# Substitutions at the interface of an antibody Fv with an ArsR-type domain

An arginine, placed directly after an aspartate in a loop, is the most distinctive residue of the site studied here. The target is an HTH arsR-type domain-containing protein from Pseudonocardia, and the binder is an antibody Fv with a heavy chain (HC) and a light chain (LC). All structures and binding effects are computed, and none is measured.

Target: MHAPTRLSLLSLLSATDRIEFGLLRDGLALSDSALSKQLGILEEAGLVALERDGVGRGKRVRVRMTDSGRRTFDDHVAALQAIVRRGAPGPPSQSTSAS

Starting design: VH: EVQLVESGGGLIQPGGSLRLSCVVSGFTNSFPSMSWIRQAPGKGLEWVSVILNEGLTLYADSVKGRFTISRDSSQNTLYLQMNSLRAEDTAVYYCARLKSKDNAWGQGTLVTVSS VL: DIQMTQSPSPLSASVGDRVTITCQASQDIRKYLNWYQQKPGKAPKLLIHDASTLQAGVPSRFSGSGSGTDFTFTISSLQPEDIATYYCQQYDLYPYTFGGGTKVEIK

Predicted structure:
Amino acid sequence: MHAPTRLSLLSLLSATDRIEFGLLRDGLALSDSALSKQLGILEEAGLVALERDGVGRGKRVRVRMTDSGRRTFDDHVAALQAIVRRGAPGPPSQSTSAS
Amino acid sequence: EVQLVESGGGLIQPGGSLRLSCVVSGFTNSFPSMSWIRQAPGKGLEWVSVILNEGLTLYADSVKGRFTISRDSSQNTLYLQMNSLRAEDTAVYYCARLKSKDNAWGQGTLVTVSS
Amino acid sequence: DIQMTQSPSPLSASVGDRVTITCQASQDIRKYLNWYQQKPGKAPKLLIHDASTLQAGVPSRFSGSGSGTDFTFTISSLQPEDIATYYCQQYDLYPYTFGGGTKVEIK
């Protein structure tokens, strides 16, 4: 699974407090299995939390970004914004040029 | 500091159309989820619509097929296109970010649908 | 959709009184409930999130409690500036629905 998909997932989660699995899936145009895989990766990393509704696993799953997930996402966005502000990004290393 | 400013309200006849705008400032990362909430004179708050992204919008049953929520991220503006207006659509319309840790509301714009 | 039922409405009380407002959800929403204050001619203001957590700058006379389907909002000692309508709102499931409101008046 590609890292831009995980960014899109975190971006959508950053827009809300909670969202059910089905709405999140539809908003990202993913299959159930693709979304479940991505959520598993993010949950293991502590960036999202899954809350299950009632008896039986996966029946009515709610998804939210954790505080750690919010900080990680905000840091990533800030880093991208810094690159855009400097203009033509593409430097292989940091912007400090060797003289 | 998040600030929300609605505009576009006014007096319109039944069956008419209006487009509401909400200019959003003070967000530093992504354009947040945004909702329209309305309040008829002397009545309670009623959720109307939410946009989480361009492909994920939800509507109250009372406005489905008549209202369209959209946004222009380049101008930090939320819109509500209201078609086929009815007298029961008369209300103050608020744009709002309903996120619990980053909650913000505009001051509202009045829509009056009357002959 | 999750229906939210508030009571009482309206409510009259004297300055210094303890005011209690209840909100019932049509299904279990755990702790995902907000309380708003709306003064006449103004937009609603969030006072409490997660059923019981006060927003920054909100006076300590305001409190909230409950989980599941039954929630309580309390003003421990009513002040003149607390004249407003109070709304609960759930955020467990879209659409994020509101209660009918409780108008608090000084008698």

Numbering runs sequentially along each chain; binder residues carry HC or LC, and unprefixed residues belong to the target. The arginine is R18, flanked in its loop by T16 and D17. Each candidate is made from, and compared with, the running best, initially the starting design.

## 1. HC S100W and LC Y94E

With HC S100W and LC Y94E, the Fv is predicted to bind much more weakly. HC S100, in CDR-H3, hydrogen-bonds to D17, while LC Y94, in CDR-L3, hydrogen-bonds to T16 and rests against L23. The candidate has no reliable pose, so crowding by tryptophan and loss of the tyrosine ring are only possible explanations.

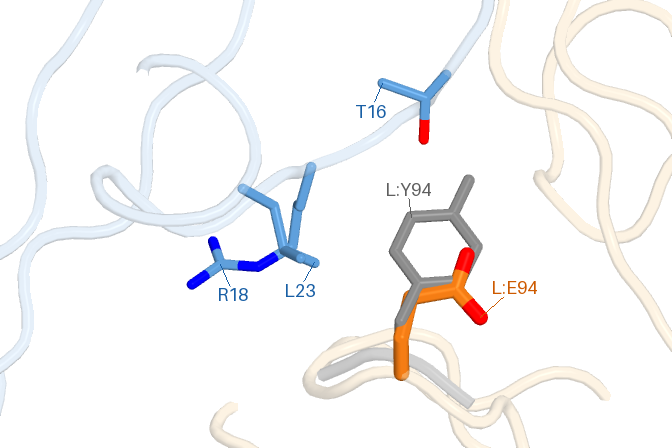
LC Y94E overlaid on the earlier pose near T16, R18 and L23, with the old side chain gray, the new one orange and target residues blue. Throughout, dashed lines are the polar contacts of just the one model drawn; the text follows the consensus of the predictions, so the two can differ.

## 2. HC S33L and LC Y32L

HC S33L and LC Y32L leave predicted affinity about the same. In CDR-H1, leucine still touches A15 but cannot reproduce the serine's hydrogen bond to its backbone. In CDR-L1, the tyrosine's bonds to R18 and E51 disappear without replacement. The pose changes, so these bonds may still matter in the original arrangement.

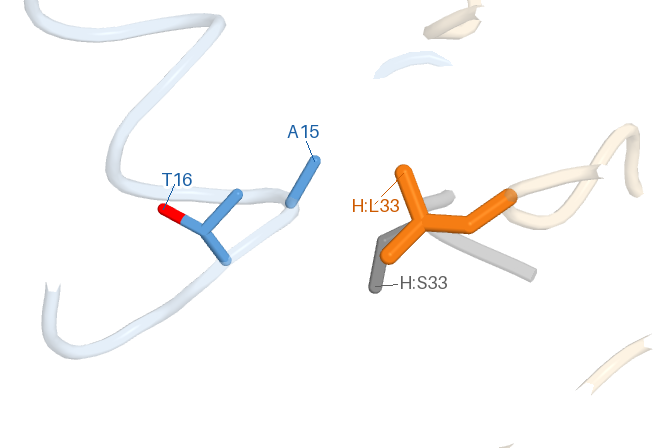
HC S33L beside A15 and T16.

## 3. HC S33G and HC S100T

The pair HC S33G and HC S100T is predicted to boost binding. Glycine gives up the serine's hydrogen bond and only grazes A15, against which HC L52 now settles. Threonine keeps the main-chain bond to D17 and trades the side-chain bond for packing. A closer fit may explain the gain, although neither substitution is isolated. This candidate becomes the running best.

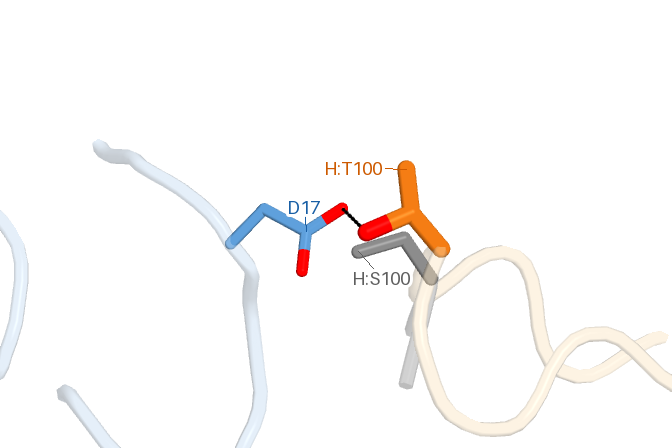
HC S100T beside D17.

## 4. HC T100N and LC Q27R

The calculation is essentially indifferent to HC T100N with LC Q27R. Asparagine preserves both the main-chain bond and the packing at D17. LC Q27 only brushes R60, and arginine brings a like charge near it without evident net cost. Neither substitution is kept.

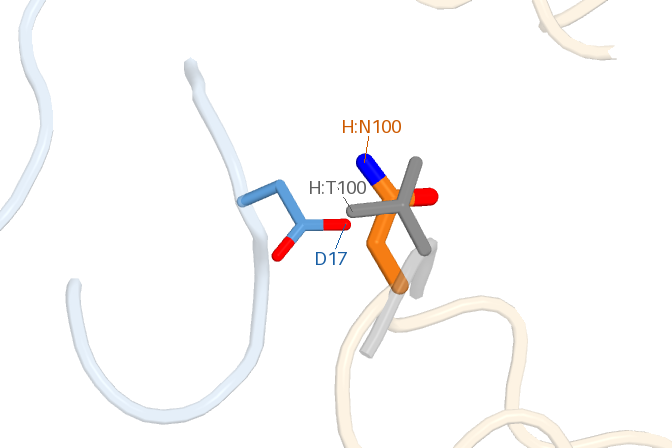
HC T100N beside D17.

## 5. HC T100L and LC Y32K

HC T100L combined with LC Y32K is predicted to diminish binding. The pose shifts, and neither new residue keeps a lasting contact, forfeiting the hold these positions have on D17, R18 and E51. Lysine could in principle pair with E51, but it would also face the positive R18.

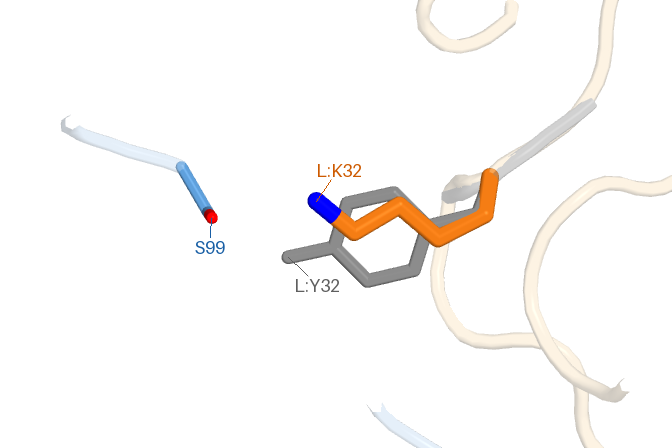
LC Y32K, with the old binder overlaid on the new pose and target S99 drawn.

## 6. HC T100M and LC Y96N

Predicted binding hardly changes with HC T100M and LC Y96N. Methionine retains the threonine's contacts with D17, including the main-chain bond, which needs no particular side chain. The shorter asparagine loses the tyrosine's bond to the R18 backbone, and HC K99 leaves A15. Both losses seem affordable, but the running best stands.

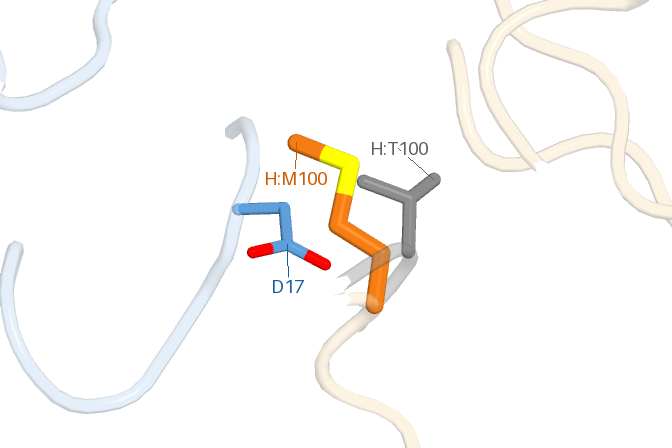
HC T100M beside D17.

## 7. HC L52S and LC Y94S

Predicted affinity decreases sharply with HC L52S and LC Y94S. HC L52, in CDR-H2, lies against A15 and T16, and LC Y94 spans T16 and L23. No dependable pose emerges, plausibly because two small serines cannot replace so much nonpolar surface.

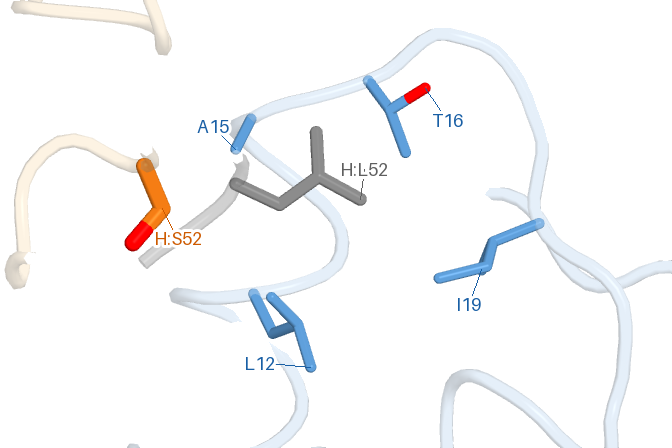
HC L52S overlaid on the earlier pose among L12, A15, T16 and I19.

## 8. HC G33Y and HC T100N

HC G33Y with HC T100N is strongly disfavored by the calculation. The complex is too uncertain to show what becomes of the contacts at A15 and D17. Since HC T100N is tolerated in candidate 4, suspicion falls on the tyrosine, whose ring may not fit where glycine approaches A15.

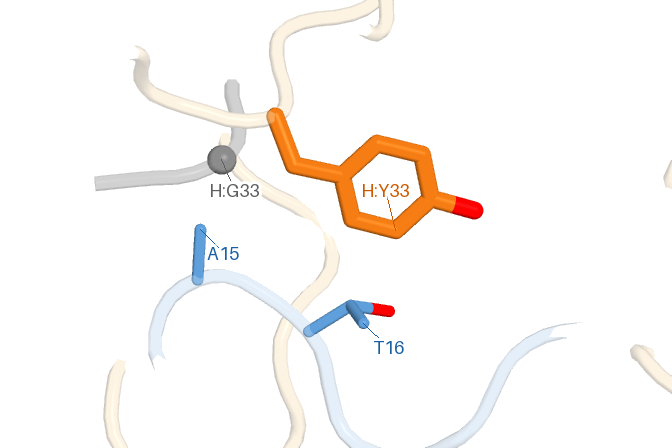
HC G33Y beside A15 and T16.

## 9. LC Y32N and LC Y94S

A candidate carrying LC Y32N and LC Y94S is predicted to bind far worse. It removes one tyrosine serving R18 and E51 and another serving T16 and L23, and yields no credible pose. Asparagine and serine can form hydrogen bonds, but probably lack the reach and packing surface of the rings.

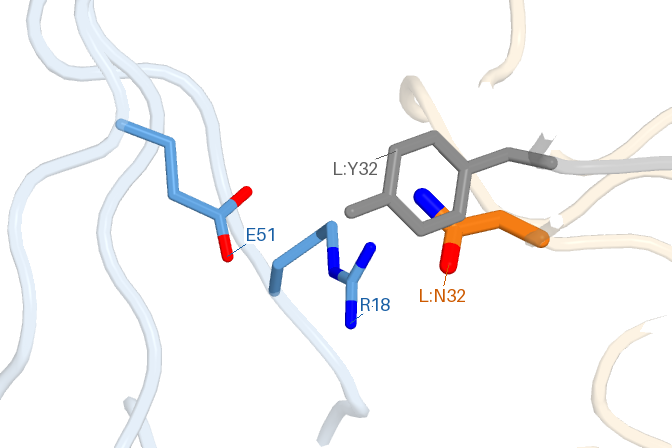
LC Y32N beside R18 and E51.

## 10. LC Q27P and LC D92S

Together, LC Q27P and LC D92S are predicted to diminish binding greatly. Proline loses a marginal contact with R60. The aspartate forms salt bridges with R18 and R62, whereas the serine, in a different pose, hydrogen-bonds along T16, D17 and R18. These neutral bonds apparently cannot replace the charge pairing, though proline may also disturb CDR-L1.

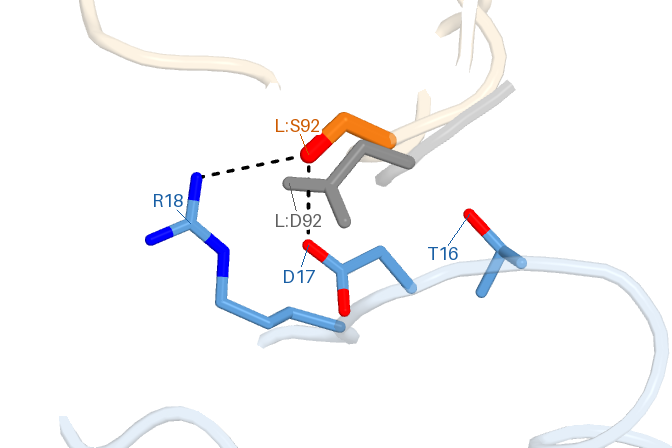
LC D92S near T16, D17 and R18, with the old binder overlaid on the new pose.

## 11. LC Y32R and LC Y94G

LC Y32R and LC Y94G produce a large decrease in predicted affinity, with no trustworthy pose. Arginine would put positive charge where the tyrosine meets R18, and glycine leaves no side chain for T16 or L23. The recurring losses without LC Y94 suggest that it is an anchor, although it is never replaced alone.

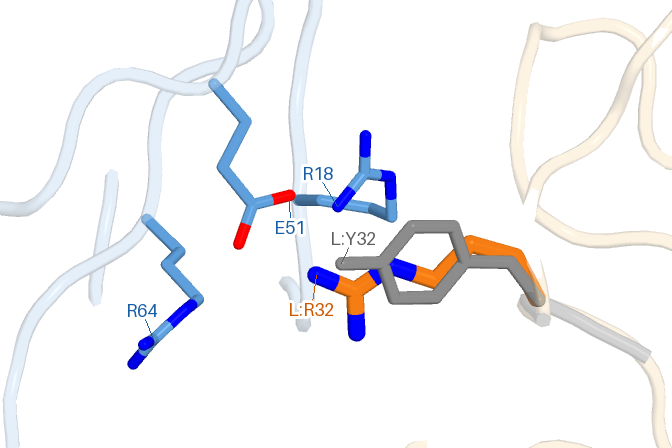
LC Y32R overlaid on the earlier pose near R18, E51 and R64.

## 12. HC K99S and LC L93G

With HC K99S and LC L93G, the Fv is predicted to bind about as well as before. Serine exchanges the lysine's contacts along S14, A15 and T16 for a hydrogen bond to D17, and glycine abandons E20. HC R97 and LC D92 gain bonds to A15 and R18, while HC T100 loses its packing and LC Y96 its bond to R18. The changes seem to cancel, and neither substitution is kept.

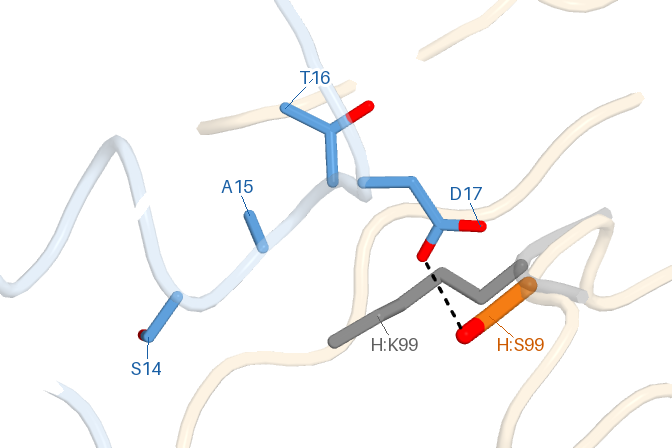
HC K99S beside S14, A15, T16 and D17.

## 13. HC G33S and HC L98Q

HC G33S plus HC L98Q is disfavored by the calculation. Serine restores hydrogen bonding to the A15 backbone, and glutamine, like the leucine, only skims D17. However, HC L52 no longer packs against A15, nor HC T100 against D17, reversing the gains of candidate 3. Packing may be worth more here than the recovered bonding.

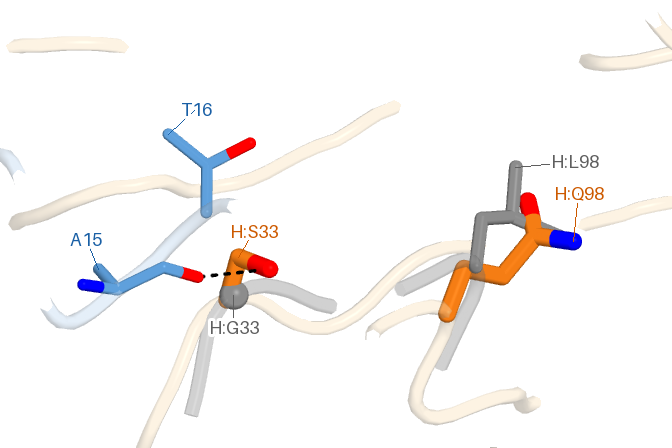
HC G33S and HC L98Q, with A15 and T16 drawn.

## 14. HC F31N and HC P32Y

Predicted affinity increases with HC F31N and HC P32Y. Neither original CDR-H1 residue holds the target; the asparagine now lightly touches S14 and A15, and the tyrosine A15. HC L52 and HC K99 lose their packing against A15. The contacts do not explain the gain, which might reflect a change in loop shape. Both substitutions enter the running best.

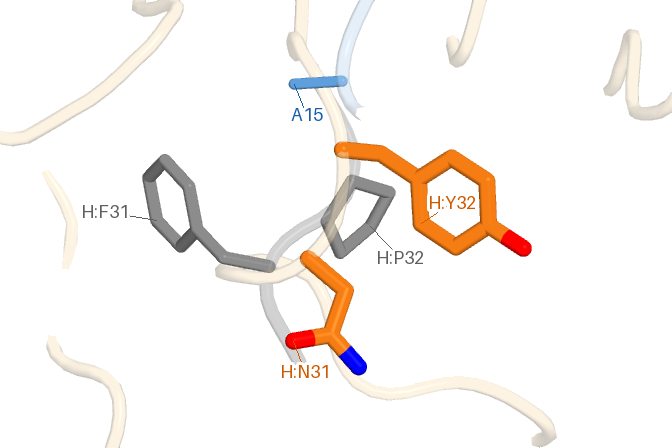
HC F31N and HC P32Y beside A15.

## 15. HC L56V and LC Y91D

After HC L56V and LC Y91D, the Fv is predicted to bind more tightly. Valine keeps the leucine's contacts with L12 and G27; nearby, HC L52 gains packing against L12 and T16, and HC N53 trades L12 for a bond to the S11 backbone. Aspartate replaces the tyrosine's packing against D17 and R18 with a salt bridge and a main-chain bond to R18.

This pairing may outweigh the like charge of D17 and the loss of the links from HC K101 to D67 and from LC Y32 to R18, but valine could also contribute. Both substitutions are carried forward.

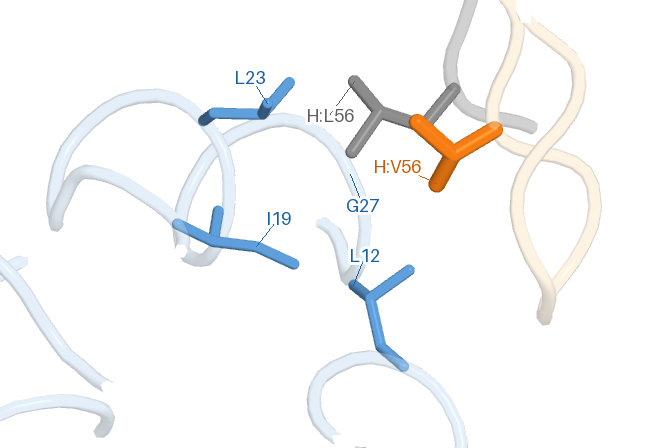
HC L56V among L12, I19, L23 and G27.

## 16. HC L58F and LC Y32R

HC L58F with LC Y32R is predicted to bind much worse. Phenylalanine keeps the leucine's contact with L23. LC Y32 lies against R18, E51 and R62 and hydrogen-bonds to E51; arginine makes a salt bridge there but sits close to R18 and R64, where repulsion probably outweighs it. HC E54 also loses its bonds to S8 and S11.

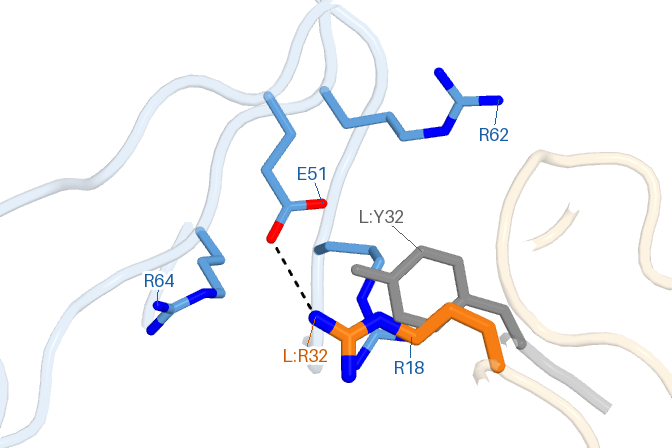
LC Y32R among R18, E51, R62 and R64.

## 17. HC L58F and LC Y32Q

Pairing HC L58F with LC Y32Q is predicted to weaken binding. Phenylalanine touches I19 as well as L23. Glutamine hydrogen-bonds to R18 but lets go of E51 and R62, while LC R30 loses its links to R52 and D53, and LC D50 its salt bridge to R18. Only LC position 32 differs from candidate 16, so the milder loss supports a penalty for positive charge there. The effect of HC L58F itself remains unresolved.

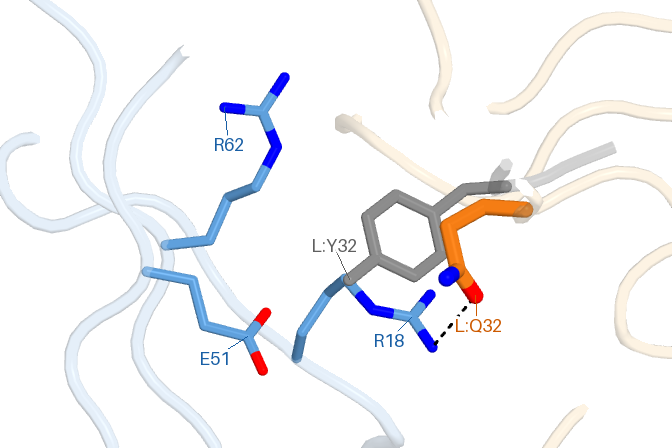
LC Y32Q among R18, E51 and R62.

## The final design and what the target wants

Candidate 15 is the overall best, combining HC F31N, P32Y, S33G, L56V and S100T with LC Y91D. It is predicted to bind far better than the starting design, and its interface is modelled with confidence.

Final design: VH: EVQLVESGGGLIQPGGSLRLSCVVSGFTNSNYGMSWIRQAPGKGLEWVSVILNEGVTLYADSVKGRFTISRDSSQNTLYLQMNSLRAEDTAVYYCARLKTKDNAWGQGTLVTVSS VL: DIQMTQSPSPLSASVGDRVTITCQASQDIRKYLNWYQQKPGKAPKLLIHDASTLQAGVPSRFSGSGSGTDFTFTISSLQPEDIATYYCQQDDLYPYTFGGGTKVEIK

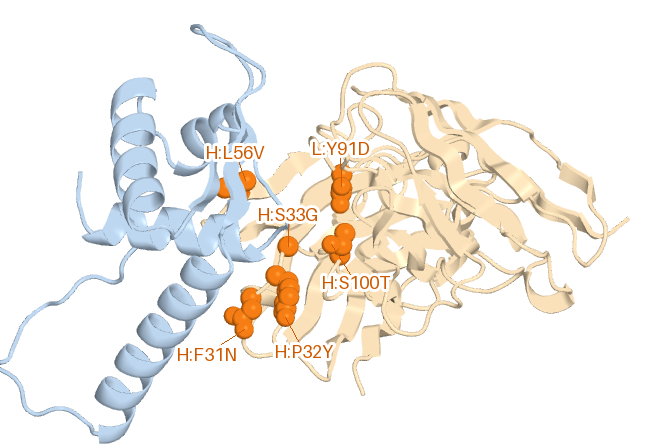
The final complex, with the target pale blue, the binder pale orange and the side chains that differ from the start as orange spheres.

Because substitutions come in pairs, most single-position preferences are inferences. The predictions favor acidic side chains facing the target's arginines: LC D50 and D91 at R18, and LC D92 at R60 and R62, with LC R30 answering E51 and D53. They also favor tyrosines that both pack and hydrogen-bond, LC Y94 at T16 and L23 and LC Y32 at R18, E51 and R62.

On the heavy chain, the favored design has aliphatic HC L52, V56 and L58 over L12, G27 and L23, and polar HC N53 and E54 at S11 and S8. Glycine at HC 33 lets the backbone bond to A15, supported by the asparagine and tyrosine before it. Threonine at HC 100 holds D17, where asparagine and methionine also appear tolerated.

The predictions argue against replacing LC Y94, removing the charge of LC D92, placing positive charge at LC 32, or introducing bulky aromatic rings at HC 33 and HC 100.